The binder covers a surface of an SCP domain-containing protein from Eubacteriales where two helices meet neighbouring strands and loops. This surface mixes hydrophobic patches with small polar side chains and exposed positive charges. The binder is an antibody Fv, with a heavy and a light variable domain.

Target sequence: MAAGEKQMLDLVNQERIKAGLPAFKVDSRLVNLARQKSQDMYQNNYFSHTSPTYGSAYDMEKKAGISARVMGAENIAKSATVTRAHGLLMNSAGHRANILDSRHDTIGIGIVSTPGGVYVTQLFLGN

Starting design: VH: EVQLVQSGAEVKKPGSSVKVSCKASGGSFRDSEISWVRQAPGQGLEWMGGIAIIYDITNYAQKFQGRVTITADESTSTAYMELSSLRSEDTAVYYCARLSDDYGIALWSWGQGTLVTVSS VL: NFMLTQPHSVSESPGKTVTISCTRSSGSIGSDLLYWYQQRPGSAPTTVIYRDNERPSGVPDRFSGSIDSSSNSASLTISGLKTEDEADYYCQSFDFSTLADVFGGGTKLTVL

All structures and binding effects here are computed, and none was measured. Binder residues carry the prefix H: or L: for the heavy or light chain, target residues carry none, and numbering is sequential along each chain.

## Step 1: Edits across four loops

H:Asp31→Asn + H:Ala52→Val + H:Asp101→Val + L:Phe96→Ala is expected to weaken the complex greatly relative to the starting design. Originally, H:Asp31 forms a salt bridge with Lys78, H:Ala52 grazes Leu88, H:Asp101 rests on Gly116, and L:Phe96 lies against the helical residues Leu11, Thr83 and His86. The variant has no reliable pose. Losing a charge pair and an aromatic ring may both hurt, but no single edit can be blamed.

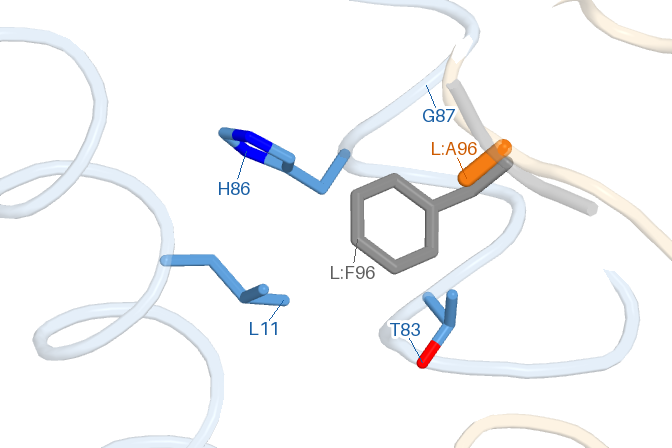
L:Phe96→Ala beside Leu11, Thr83, His86 and Gly87, with the old side chain gray, the new one orange and target residues blue. Throughout, dashed lines are the polar contacts of just the one model drawn; the description keeps to bonds found in a majority of the models.

## Step 2: Heavy position 99

H:Leu99→Asp is predicted to bind far more weakly than the best design so far, still the starting one. The leucine, in CDR-H3, packs against Arg84, and the variant cannot be placed with confidence. An acid beside arginine looks attractive, but Arg84 already pairs with H:Glu33 and L:Asp101. Another carboxylate probably crowds like charges while removing nonpolar cover.

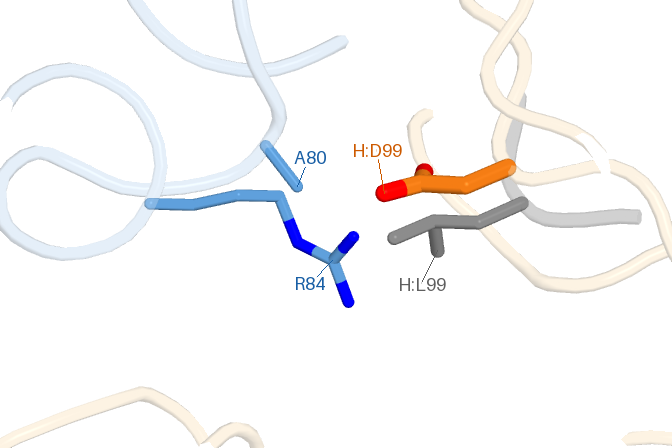
H:Leu99→Asp beside target residues Ala80 and Arg84.

## Step 3: Two edits in each chain

If H:Tyr55→Ile + H:Gly104→Leu + L:Arg51→Asn + L:Phe96→Asp were made, predicted binding would be severely compromised. H:Tyr55 lies against Ala77 and Leu88 and hydrogen-bonds to the Lys78 backbone, which an isoleucine side chain cannot do. H:Gly104 shares a backbone hydrogen bond with Gly116, L:Arg51 brushes Ala80 and Pro115, and L:Phe96 covers Leu11, an unlikely partner for aspartate. With no trustworthy new pose, the cause remains open, and the starting design stays.

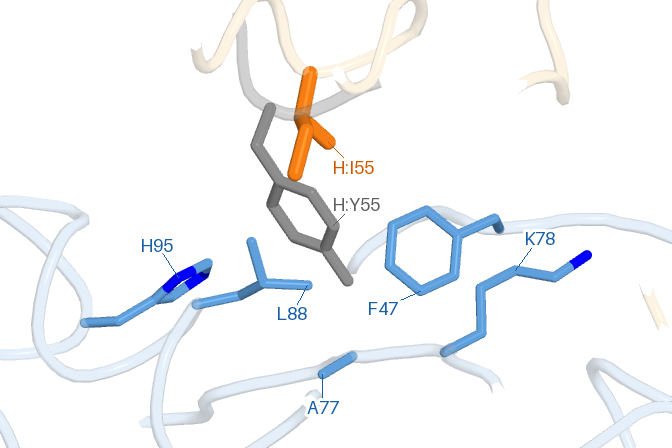
H:Tyr55→Ile, laid onto the earlier design's pose, with Phe47, Ala77, Lys78, Leu88 and His95.

## Step 4: Heavy position 101

Given H:Asp101→Val alone, binding is expected to improve. The aspartate rests only on Gly116, whereas valine also meets Lys78 and Ser79, and H:Ala52 settles against Leu88. Despite the nearby lysine, this site appears to suit a compact nonpolar group, which is cheaper to bury than a charge. The edit is carried forward.

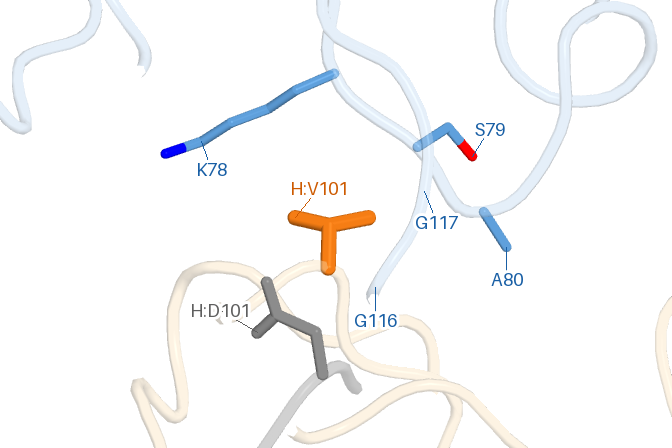
H:Asp101→Val among Lys78, Ser79, Ala80, Gly116 and Gly117 of the target.

## Step 5: Aliphatic and aromatic positions

The combination H:Ile57→Leu + H:Leu99→Arg + L:Leu33→Ile + L:Tyr35→Phe sharply reduces predicted affinity and is dropped. Beforehand, H:Ile57 contacts Leu88 and Asn91, H:Leu99 contacts Ala80 and Arg84, L:Leu33 sits on Thr81, and L:Tyr35 just reaches Ala80. No dependable pose emerges afterwards. Placing arginine beside Arg84 is the most obvious suspect, although the conservative edits could also disturb the fit.

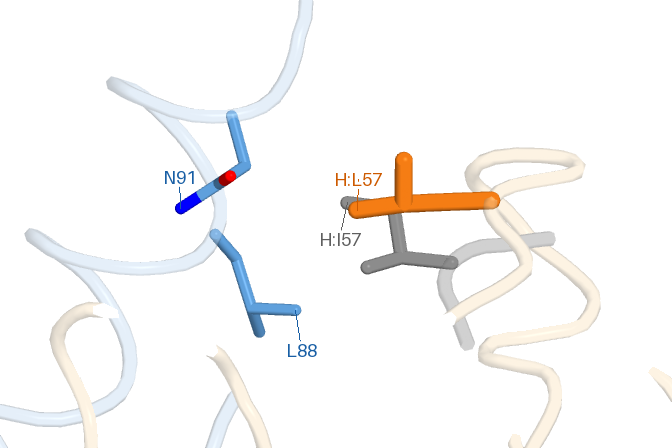
H:Ile57→Leu beside target residues Leu88 and Asn91.

## Step 6: Light position 96

L:Phe96→Tyr is expected to leave the strength of the complex about unchanged. Either ring lies against Leu11, Thr83 and His86, so the hydroxyl seems tolerated. A new hydrogen bond from L:Arg51 to the Pro115 backbone brings no evident advantage, and the step 4 design remains the best so far.

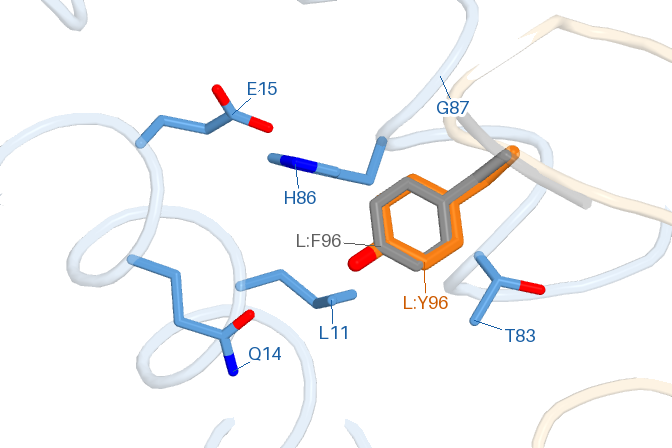
L:Phe96→Tyr facing Leu11, Gln14, Glu15, Thr83, His86 and Gly87.

## Step 7: Light position 94

Against the best design so far, L:Phe94→Pro is modelled as weaker and is not kept. Phenylalanine presses against Arg84, which proline hardly reaches. The pose shifts: H:Tyr55 gains a backbone hydrogen bond to Ser92 and L:Leu99 meets Leu88, but H:Glu33 loses its bond to Ser79, and H:Ala52 and H:Leu99 lose their packing with Leu88 and Ala80, respectively. The ring probably helps hold the binder in register around the arginine.

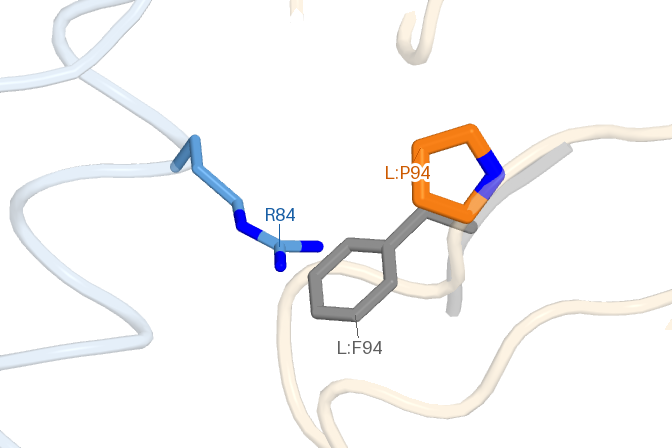
L:Phe94→Pro beside Arg84, with the old binder laid onto the new pose.

## Step 8: Heavy position 104

If H:Gly104→Asp were made, computed binding would be essentially untouched. Glycine by now only skims Pro115, whereas aspartate packs against it. H:Glu33 gains packing with Arg84 and L:Ser31 a backbone hydrogen bond to Thr83, while H:Ala52 eases off Leu88 and H:Leu99 off Ala80. Gains and losses seem to cancel, and the best design so far stands.

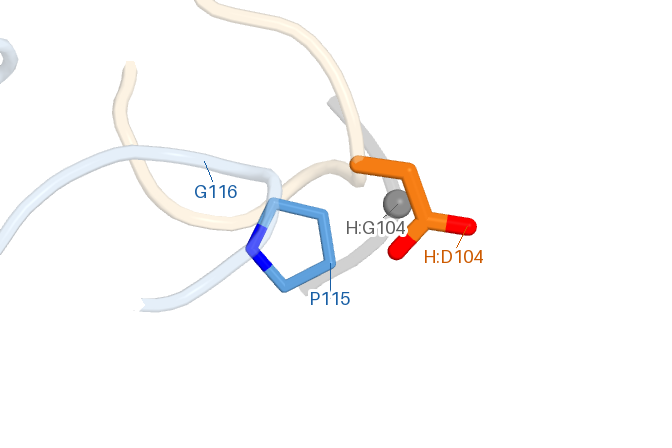
H:Gly104→Asp beside target residues Pro115 and Gly116.

## Step 9: Light position 32

Given L:Asp32→Gln, binding is expected to be greatly diminished, so the aspartate stays. This CDR-L1 residue hydrogen-bonds to Thr83, and the glutamine variant yields no credible pose. A short, charged acceptor may suit the start of this target helix better than a longer, neutral amide, though that bond alone hardly explains so large an effect.

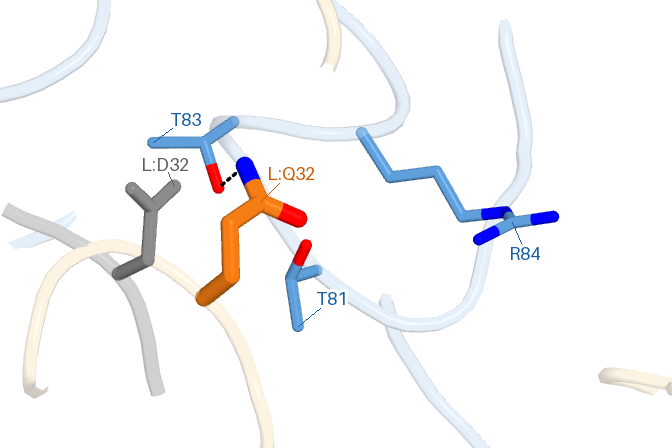
L:Asp32→Gln beside Thr81, Thr83 and Arg84.

## Step 10: CDR-H3 with CDR-L3

The combination H:Tyr103→Phe + H:Gly104→Asp + H:Ala106→Pro + L:Phe96→Tyr greatly enhances predicted affinity, and all four edits are carried forward. H:Tyr103 has no stable target contact, whereas H:Phe103 hydrogen-bonds to Gly116, backbone to backbone. H:Asp104 skims Gly116 as well as Pro115, and H:Pro106 trades alanine's packing on Gly116 for light contact with Ala80, Pro115 and Gly116. L:Tyr96 keeps the old ring's partners.

Elsewhere, H:Val101 reaches Gly117 and L:Ser31 gains a backbone hydrogen bond to Thr83, while L:Asp32 loses its bond to Thr83 and H:Asp31 its packing on Lys78. The edits at H:104 and L:96 are each neutral alone, which points to the other two or to cooperation. Proline may stiffen CDR-H3 in a useful shape, but no variant isolates it.

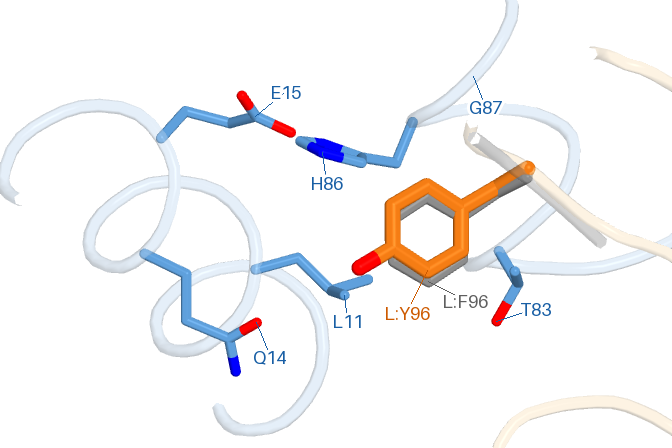
L:Phe96→Tyr with Leu11, Gln14, Glu15, Thr83, His86 and Gly87 of the target.

## Step 11: Along the target helix

H:Ile57→Leu + H:Trp108→Tyr + L:Phe94→Tyr + L:Leu99→Ala is expected to weaken the complex greatly relative to the step 10 design, which stays. Positions H:57 and L:94 keep their partners, H:108 exchanges packing on Arg84 for a hydrogen bond, and L:Ala99 scarcely reaches Gly87 and Asn91, which leucine covers. H:Val101 also loses Gly117. Thinner nonpolar cover on the helix may outweigh gains such as H:Tyr55 meeting His95, but the edits cannot be separated.

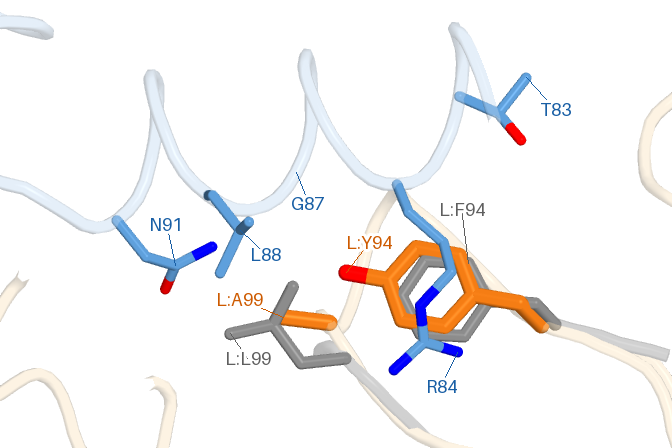
L:Phe94→Tyr + L:Leu99→Ala beside Thr83, Arg84, Gly87, Leu88 and Asn91.

## Step 12: Aspartate at heavy position 33

Compared with the best design so far, H:Glu33→Asp is predicted to be far weaker and is discarded. Glutamate both hydrogen-bonds to Ser79 and pairs with Arg84, whereas aspartate, a methylene shorter, keeps only the salt bridge. Some contacts form elsewhere, but H:Val101 leaves Gly117, and L:Asp32 and L:Phe94 lose their packing against Thr83. Reach apparently matters here as well as charge.

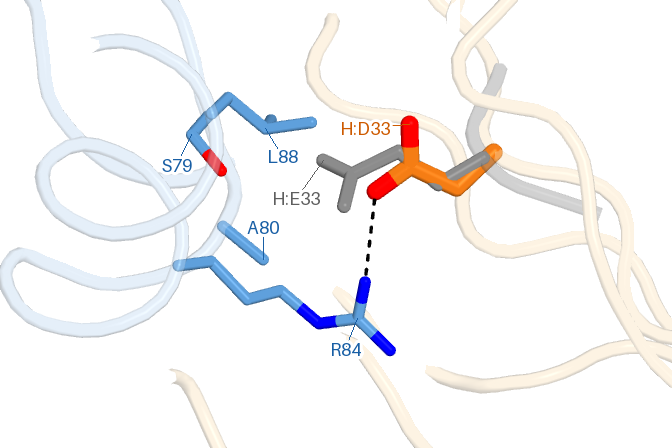
H:Glu33→Asp among Ser79, Ala80, Arg84 and Leu88.

## Step 13: Tyrosine at heavy position 33

If H:Glu33→Tyr were made, modelled binding would be severely compromised, so glutamate is retained. The ring lies against Arg84 but supplies neither the salt bridge nor the Ser79 bond. Among other shifts, H:Trp108 loses its contact with Arg84. Aromatic packing seems a poor replacement for this polar link.

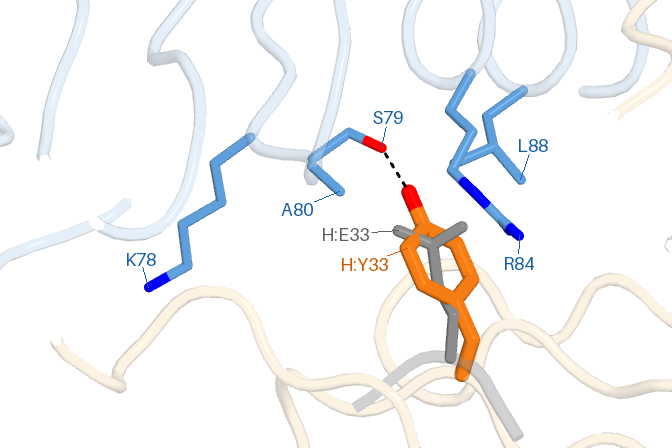
H:Glu33→Tyr among Lys78, Ser79, Ala80, Arg84 and Leu88.

## Step 14: Side-chain size in both chains

Given H:Glu33→Asp + H:Tyr55→Leu + L:Tyr96→Gly + L:Leu99→Phe, expected binding is greatly diminished. H:Asp33 again lacks the Ser79 bond. H:Leu55 keeps Phe47 and Leu88 and adds His95, but gives up Ala77 and the bond to the Lys78 backbone. L:Gly96 abandons Leu11 and His86 and only grazes Thr83, while L:Phe99 adds Leu88 to Gly87 and Asn91. The bond between H:Phe103 and Gly116 also disappears. H:Glu33→Asp is very damaging alone, so the share of the other edits is unknown.

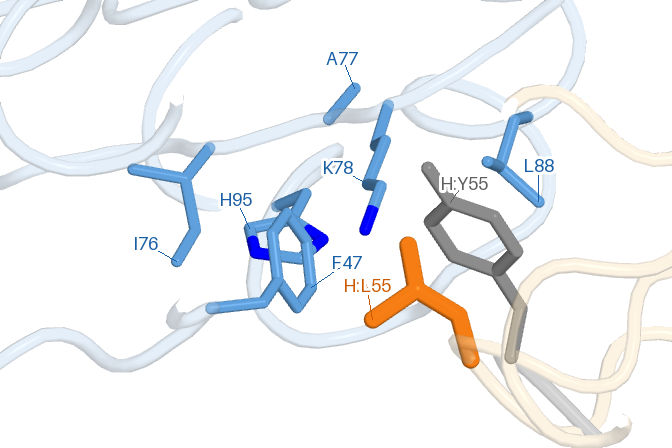
H:Tyr55→Leu with Phe47, Ile76, Ala77, Lys78, Leu88 and His95.

## What the predictions favor

The best design overall comes from step 10 and is predicted to bind far better than the start. It carries H:Asp101→Val + H:Tyr103→Phe + H:Gly104→Asp + H:Ala106→Pro + L:Phe96→Tyr.

Final design: VH: EVQLVQSGAEVKKPGSSVKVSCKASGGSFRDSEISWVRQAPGQGLEWMGGIAIIYDITNYAQKFQGRVTITADESTSTAYMELSSLRSEDTAVYYCARLSVDFDIPLWSWGQGTLVTVSS VL: NFMLTQPHSVSESPGKTVTISCTRSSGSIGSDLLYWYQQRPGSAPTTVIYRDNERPSGVPDRFSGSIDSSSNSASLTISGLKTEDEADYYCQSFDYSTLADVFGGGTKLTVL

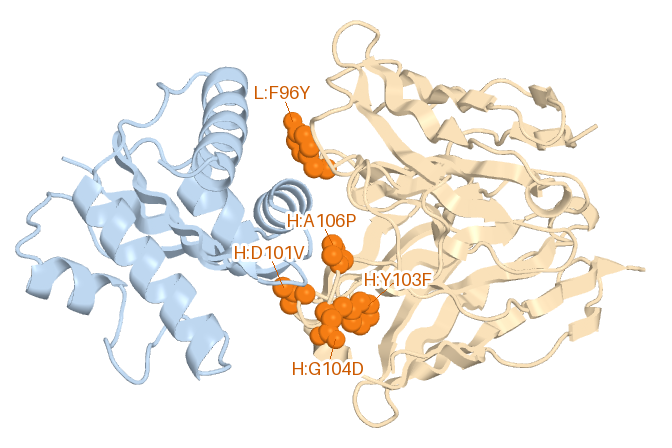
The whole final complex, with the target pale blue, the binder pale orange and side chains that differ from the start as orange spheres.

The predictions favor a binder that surrounds Arg84, with acids at H:Glu33 and L:Asp101 and nonpolar packing from H:Leu99, H:Trp108 and L:Phe94. The acid at H:33 should be long enough to reach Ser79 too. They also favor valine at H:101 against Lys78, Ser79, Gly117 and Tyr119, and aspartate at L:32 beside Thr81 and Thr83.

With less certainty, because the evidence comes from combined edits, they favor a CDR-H3 backbone that bonds to Gly116, tyrosine at H:55 and leucine at L:99. The same holds for a ring at L:96, where phenylalanine and tyrosine are about equivalent when compared alone. The changes to avoid are a charge at H:99, a shorter or aromatic residue at H:33, glutamine at L:32 and proline in place of the ring at L:94.